# Fitting a nanobody to the strand and helix of a DUF1659 protein

An exposed β-strand edge offers backbone hydrogen bonds, but water can satisfy those too. A binder must align with the strand while also covering the nonpolar side chains beside it and accommodating the charges on a neighboring helix. That is the problem posed by this site on a DUF1659 domain-containing protein from Pseudoalteromonas sp.

The target sequence is: MASNIKFFEAKATFVYTVGKQQGSITVGAKSSISKNEDDWKISLALQAGQEVSEKLDTVLSAISLSFQSMELMDEDD

The starting nanobody is: QVQLQESGGGLVQAGGSLRLSCAASERLSSSYTVGWFRQAPGREREFLAQIRLRSGFKYYAESVKDRTTISRDNAKNTVYLEMNNLNADDTGIYFCAAGRGFPGGNPEKYEYWGQGTQVTVSS

This is the structural model for those sequences.
């Protein structure tokens, strides 16, 4: 199970909807504490919501998000 | 102690829609997220959607995002799930749950669970 493996860096793509607008956004982060896949998904989803809010100058209540894909980086990456 | 109660389940024709409600016995703090899961016999609980109560920020499972809507009615302490274009694979017990922060699709991060409501999709 990929969720048992832990990573210090991840990048994820989410699909967002704001009213009639739909698009995708890719966000990434590094962490000083390793996270499994599920924890990365949670962290990056929250980050993506905030970035969509800023990009489109809208409130979080107008944003719907879903996960599309994630790239998890090993220690050597 | 907060109790969650689902309603709106039952028999639905294929191609139809379900509209479920999750009522809380008392007002949840705005720091909570309410989510919906479902479980078919012999399968693991599947995350469908969640909504953060403070911000209204909505997060959906990819597999159902195109036909699913989560919403809230603050005045009624109720969260709703609508799902369209139902098929036999949507048959199962639907649960609402509440957890602090942003639990995502991880059932272990939800503190309160409803009893569940059966949805059966017929052809």
């Amino acid at each position: 199970m990929a969720s048992n493996i832990k990573f210090f860096e991840a990048k994820a793509t989410f699909v967002y909807t704001v009213g009639k607008q739909q698009g995708s956004i890719t966000v990434g982060a590094k962490s000083s504490i390793s996270k499994n896949e599920d924890d990365w998904k949670i962290s990056l989803a929250l980050q993506a919501g905030q970035e969509v809010s800023e990009k489109l100058d809208t409130v979080l209540s107008a944003i719907s998000l879903s996960f599309q894909s994630m790239e998890l980086m090993d220690e050597d990456d | 102690q907060v109790q969650l109660q689902e309603s709106g389940g039952g028999l639905v024709q294929a191609g139809g829609s379900l509209r479920l409600s999750c009522a809380a016995s008392e007002r949840l703090s705005s720091s909570y997220t309410v989510g919906w899961f479902r479980q078919a016999p012999g399968r693991e609980r599947e995350f469908l959607a969640q909504i953060r109560l403070r911000s209204g920020f909505k997060y959906y499972a990819e597999s159902v995002k195109d036909r699913t809507t989560i919403s809230r009615d603050n005045a009624k302490n109720t969260v709703y799930l609508e799902m369209n274009n139902l098929n036999a694979d949507d048959t199962g017990i639907y649960f609402c749950a509440a957890g602090r922060g942003f639990p995502g699709g991880n059932p272990e991060k939800y503190e309160y669970w409803g009893q569940g409501t059966q949805v059966t999709v017929s052809s």

Numbering is sequential along each chain and follows no antibody scheme. Every structure here is a prediction, and effects on binding are computed from those models rather than measured.

In the starting model, binder residues S55, K58 and Y60 pair their backbones with target S61, I63 and L65. F57 and Y59, in the binder's CDR2 loop, lie between that strand and the helix. From CDR3, F102 rests on the helix and K109 reaches target D39. Each trial alters the parent sequence, meaning the best design so far.

## 1. G104Y

What happens when CDR3 trades a glycine for a tyrosine in G104Y? Predicted affinity decreases sharply. Binder G104 only grazes target I42, and with tyrosine there the complex cannot be modelled reliably. The ring may lack room, or the loop may need a backbone shape that glycine adopts more easily.

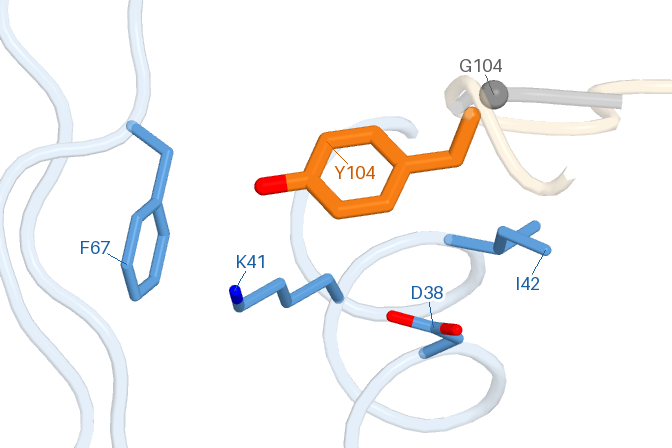
G104Y is shown with the old residue in gray, the new side chain in orange, and target D38, K41, I42 and F67 in blue. Only one of the repeated predictions is pictured each time, with dashes for its possible hydrogen bonds; some don't hold up in repeat predictions, and the text doesn't count them.

## 2. F57D and F102W

How do F57D in CDR2 and F102W in CDR3 fare together? The pair is computed to be highly unfavorable. Binder F57 lies against target G49, L60, I63 and L65, while F102 covers target I42, A45 and L46. The variant has no convincing placement. Burying a charge or crowding the helix could each be responsible.

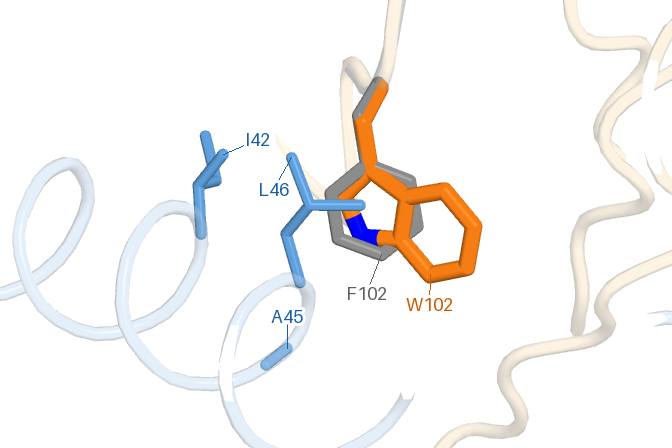
F102W is laid onto the parent's pose beside target I42, A45 and L46.

## 3. Y59W

What does a larger aromatic ring do in CDR2, as in Y59W? This variant is predicted to bind far more weakly. The tyrosine nestles among target F14, A45, L65 and S66, whereas tryptophan leaves the docking uncertain. Its fused rings may fit poorly between strand and helix.

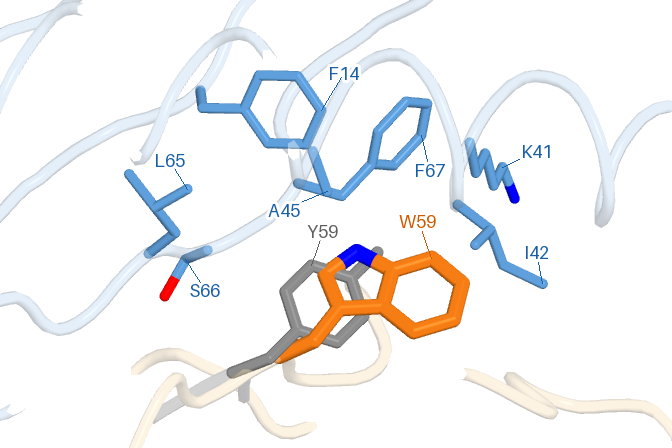
Y59W appears among target residues including F14, A45, L65 and F67.

## 4. F57N

How does the site respond to a neutral amide, introduced by F57N? The predicted effect is strongly negative. No dependable complex emerges once the phenyl ring is taken from target G49, L60, I63 and L65. Asparagine probably gives up hydrogen bonds to water and finds little to replace them on this greasy patch.

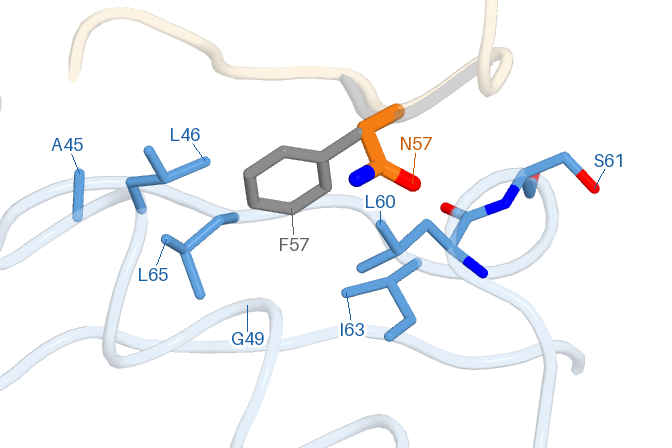
F57N is overlaid on the parent's pose near target G49, L60, I63 and L65.

## 5. Y59V

What if binder position 59 becomes small and nonpolar through Y59V? Predicted affinity decreases greatly, and the model cannot place the binder with confidence. Valine is likely too short to span target F14, A45 and L65 as tyrosine does, which suggests that hydrophobicity alone is insufficient here.

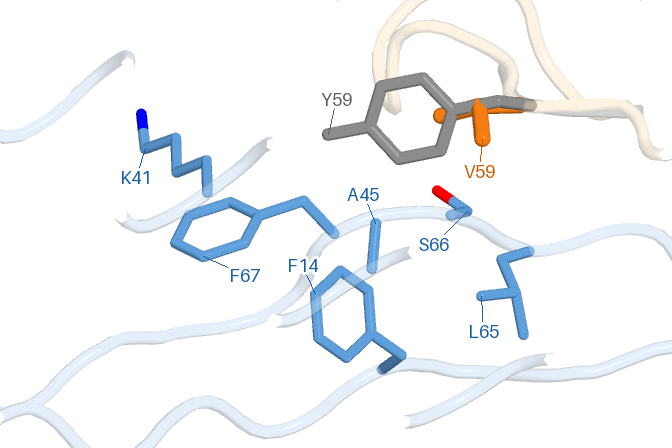
Y59V is drawn with target F14, K41, A45, L65, S66 and F67.

## 6. Y59D

What comes of putting an acid there with Y59D? The substitution is computed to be very unfavorable. Tyrosine's seat against target F14, A45 and L65 gives way to an unresolved arrangement. Aspartate lacks the broad ring, and its charge is probably costly to bury among these side chains.

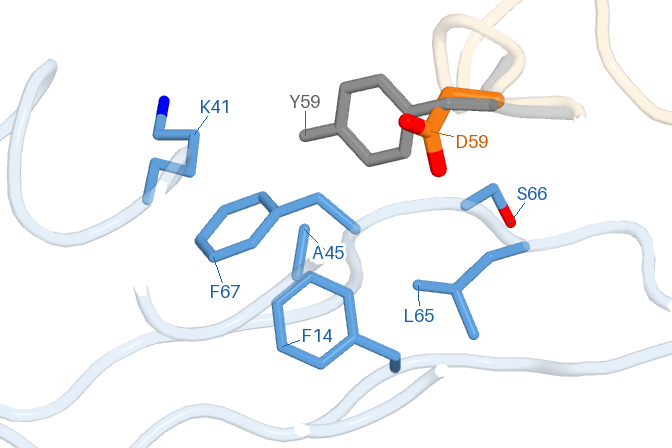
Y59D is placed on the parent's pose, with target F14, K41, A45 and L65 among its neighbors.

## 7. G56D and Y59F

How does CDR2 take the combination of G56D and Y59F? The design is predicted to bind much more weakly. In the parent, binder G56 just brushes target L60 and S61, and Y59 sits between strand and helix; the variant yields no trustworthy complex. Phenylalanine removes only a hydroxyl, while aspartate adds charge and restricts the backbone. Either could matter, so this trial does not establish that the hydroxyl is needed.

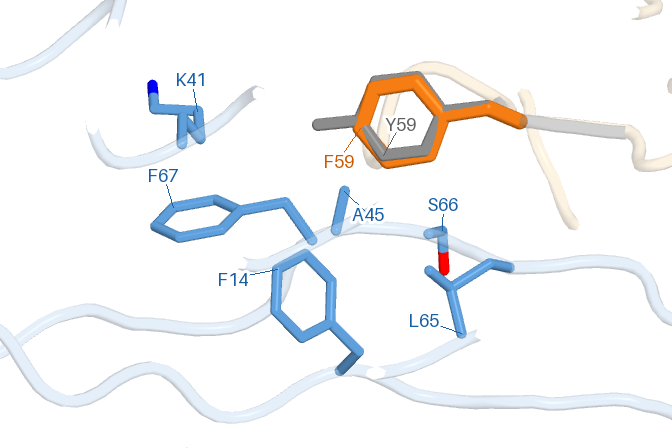
Y59F is superimposed on the parent's pose near target F14, A45, L65 and S66.

## 8. K109R

Does exchanging one positive side chain for another, K109R in CDR3, make a difference? Predicted affinity increases, and K109R joins the parent sequence. Like lysine, arginine forms a salt bridge with target D39 and leans on target I42. Since the partners are unchanged, they do not explain the gain, though arginine's flat guanidinium group may meet the carboxylate with better geometry.

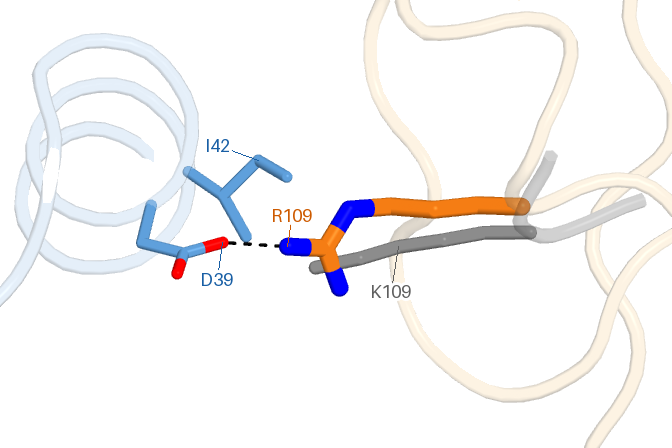
K109R is shown beside target D39 and I42.

## 9. P103S

What follows when P103S removes a proline from CDR3? The predicted effect is negative. Both residues make only glancing contact with target I42. Elsewhere, binder Y59 gains contact with target F67, and binder N106 forms a hydrogen bond to target D38, so the contacts do not account for the decline. Proline may help hold the neighboring F102 in position.

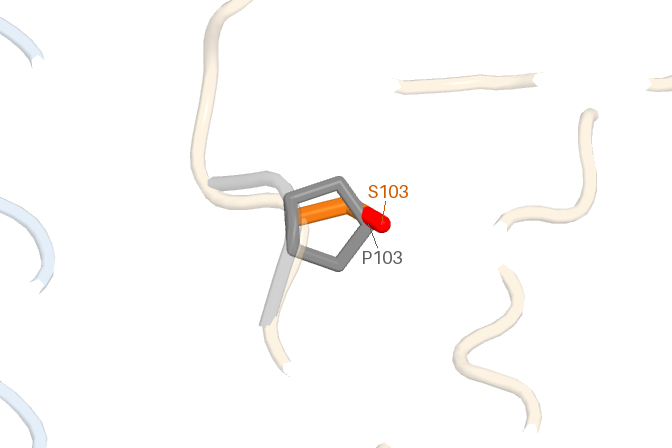
P103S is shown with no target residue near enough to draw.

## 10. F102R

How does arginine serve in CDR3 when introduced by F102R? It is computed to be strongly unfavorable. The phenyl ring covers target I42, A45 and L46, and without it the binder finds no reliable orientation. Those nonpolar helix residues presumably offer nothing to compensate for stripping water from a charged group.

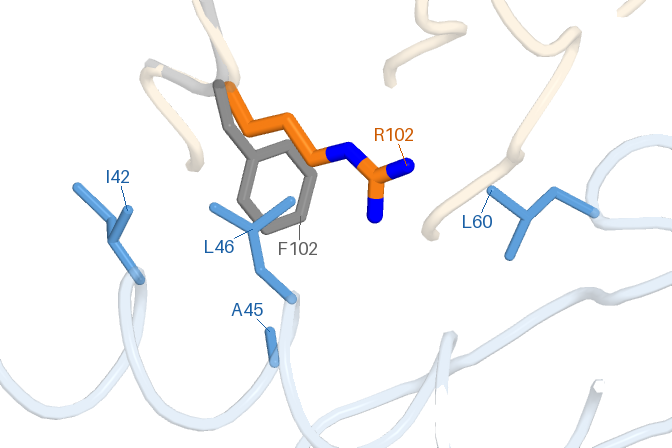
F102R is laid onto the parent's pose next to target I42, A45, L46 and L60.

## 11. F57L

What happens when F57L replaces an aromatic ring with a branched hydrocarbon? Predicted affinity is about the same, and the parent sequence keeps F57. Leucine still meets target G49, I63 and L65 but loses L60. Meanwhile, binder Y59 exchanges target A45 for F67, and binder N106 gains a hydrogen bond to target D38. Set beside F57N, this suggests that position 57 needs nonpolar bulk, which need not be aromatic.

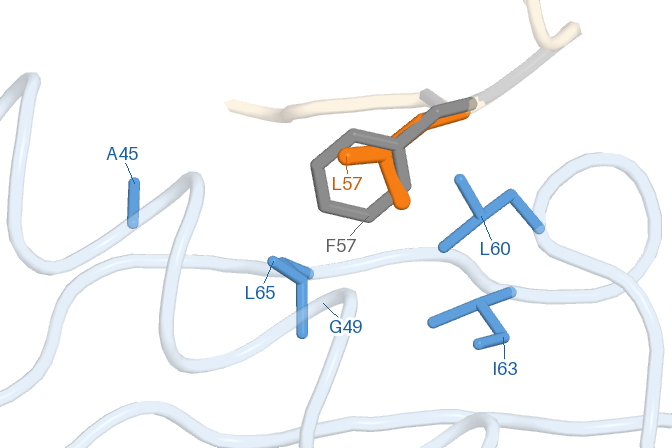
F57L appears with target A45, G49, L60, I63 and L65.

## 12. K58R and P103S

Where does pairing K58R in CDR2 with P103S in CDR3 lead? The variant is predicted to bind more weakly. Binder R58 preserves the hydrogen bonds to the backbone of target S61, I63 and L65, but loses lysine's contact with target S64. Binder position 103 still only skims target I42, and Y59 picks up target F67. Because P103S is unfavorable alone, the decline cannot be assigned to K58R.

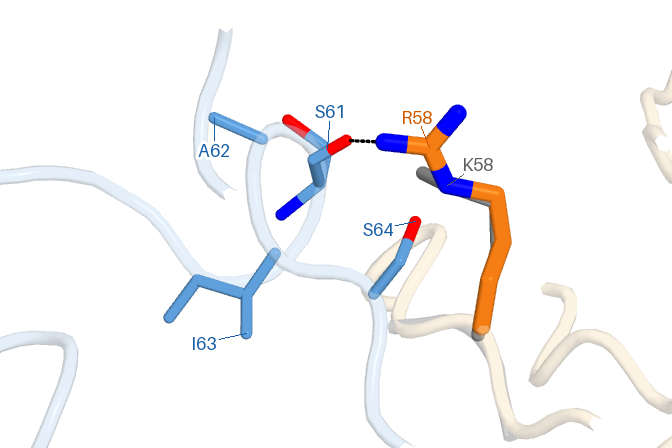
K58R is drawn alongside target S61, A62, I63 and S64.

## 13. F102M and R109H

What do the CDR3 substitutions F102M and R109H do together? Their predicted effect is large and negative. Methionine keeps contact with target I42 and L46 but misses A45. Histidine scarcely reaches target D39, giving up arginine's salt bridge and its contact with target I42. Being shorter and mostly uncharged at neutral pH, histidine is a plausible cause, but the lost phenyl ring may contribute too.

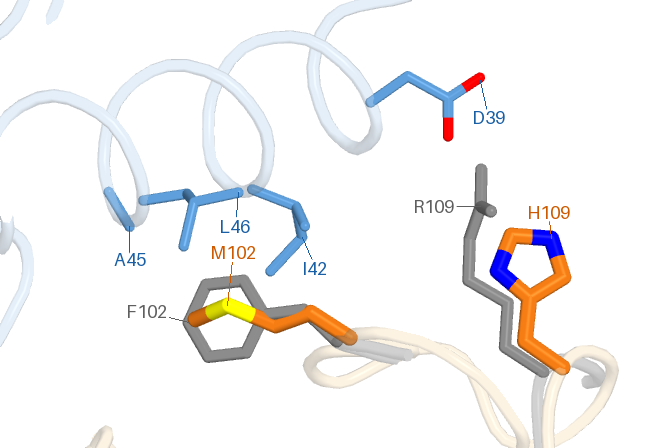
F102M and R109H are shown with target D39, I42, A45 and L46.

## 14. S55N

How does a somewhat larger polar residue, S55N, sit in CDR2? The predicted effect is roughly neutral, so serine stays. Either residue rests against target L60 and shares a backbone hydrogen bond with target S61. That bond uses no side-chain atoms, which may explain the tolerance.

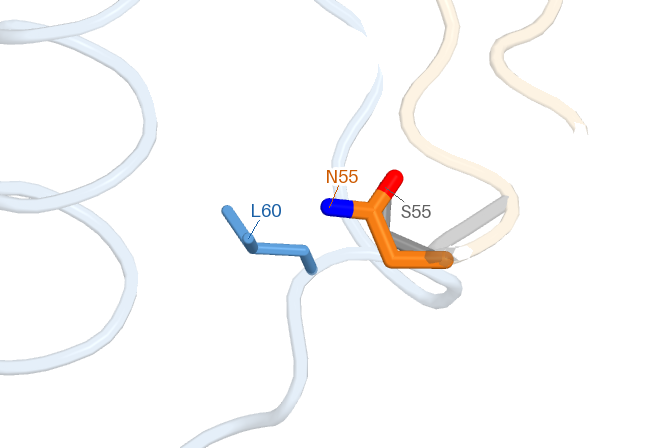
S55N is pictured next to target L60.

## 15. F57Y and F102Y

What is the effect of adding ring hydroxyls through F57Y and F102Y? Predicted affinity decreases steeply. The parent's rings face nonpolar surfaces, around target I63 and L65 for F57 and target I42 and L46 for F102, while the variant's position is uncertain. A hydroxyl may be crowded or left without a partner at either site, and the trial cannot say which.

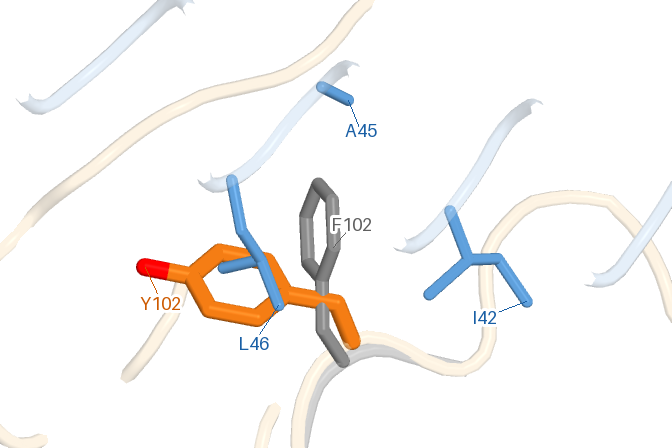
F102Y is overlaid on the parent's pose by target I42, A45 and L46.

## 16. S55D and F102E

How does the binder fare with the acidic substitutions S55D and F102E? It is predicted to bind far more weakly. Binder S55 normally adjoins target L60 and S61, and F102 covers the helix, but no credible complex forms in this model. Glutamate on a nonpolar surface is a likely liability, echoing F102R, although S55D may share responsibility.

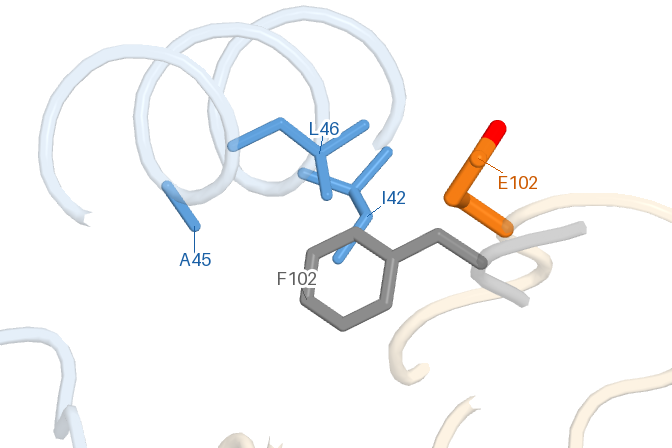
F102E is shown near target I42, A45 and L46.

## 17. Y59E

What does glutamate, with more reach than aspartate, bring in Y59E? The substitution is computed to be highly unfavorable. The parent's tyrosine contacts target F14, A45 and L65, whereas the variant cannot be docked with any assurance. With tryptophan, valine and both acids all faring poorly, this position seems to depend on shape as well as chemistry.

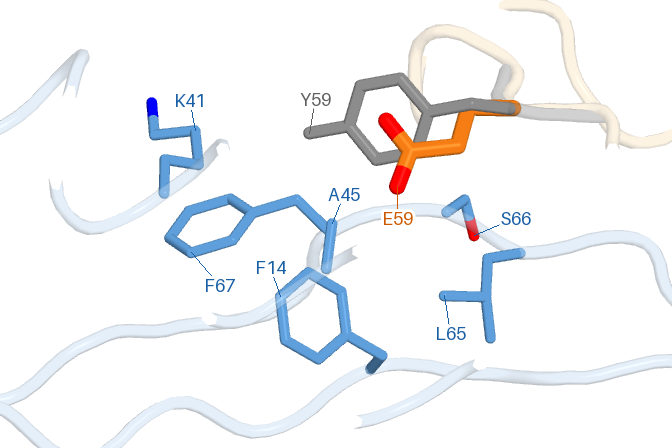
Y59E is set onto the parent's pose among target F14, K41, A45, L65, S66 and F67.

## 18. R52S and F57L

What results from shortening side chains in CDR2 with R52S and F57L? The design is predicted to bind more tightly, and both substitutions enter the parent sequence. Binder R52 lies against target L46, while serine makes no consistent target contact. Leucine again touches target G49, I63 and L65 and gives up L60.

F57L alone makes little difference on the same parent, so the gain points to R52S, either by itself or in concert with leucine. The contacts do not reveal why. Perhaps a long, charged side chain is costly to hold against a nonpolar helix face.

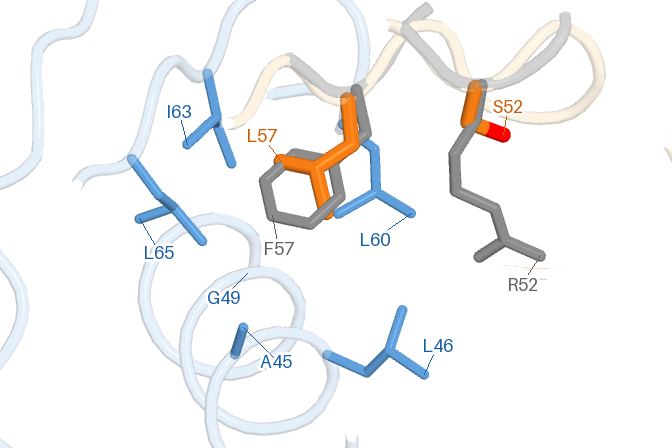
R52S and F57L appear with target A45, L46, G49, L60, I63 and L65.

## What this target wants from a binder

The best design carries R52S, F57L and K109R. It is predicted to bind far more tightly than the starting nanobody, and its interface is modelled with confidence.

Its sequence is: QVQLQESGGGLVQAGGSLRLSCAASERLSSSYTVGWFRQAPGREREFLAQISLRSGLKYYAESVKDRTTISRDNAKNTVYLEMNNLNADDTGIYFCAAGRGFPGGNPERYEYWGQGTQVTVSS

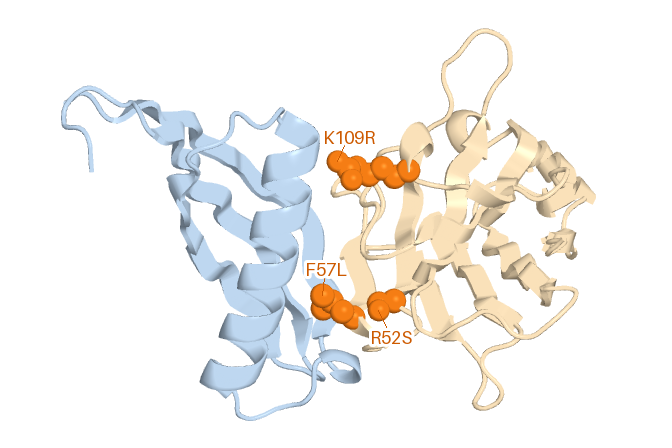
The whole final complex shows the target in pale blue and the binder in pale orange, with the side chains changed by R52S, F57L and K109R as orange spheres.

The predictions favor a binder that pairs its backbone with the target strand through positions 55, 58 and 60, with serine or asparagine equally acceptable at 55. Alongside this pairing, binder framework residues E62 and K65 meet target S66, though their importance is untested.

Beside the strand, the models favor closely fitting, largely nonpolar side chains: leucine or phenylalanine at binder position 57, tyrosine at 59, and phenylalanine at 102 against target I42, A45 and L46. Arginine is preferred at binder position 109 for the salt bridge with target D39, and serine is preferred to arginine at 52, at least when 57 is leucine.

The predictions argue against putting charged or small polar residues on the nonpolar patches, and against making binder Y59 much larger or smaller. They also favor leaving binder P103 and G104 intact, since residues that hardly touch the target may still shape the loop that does.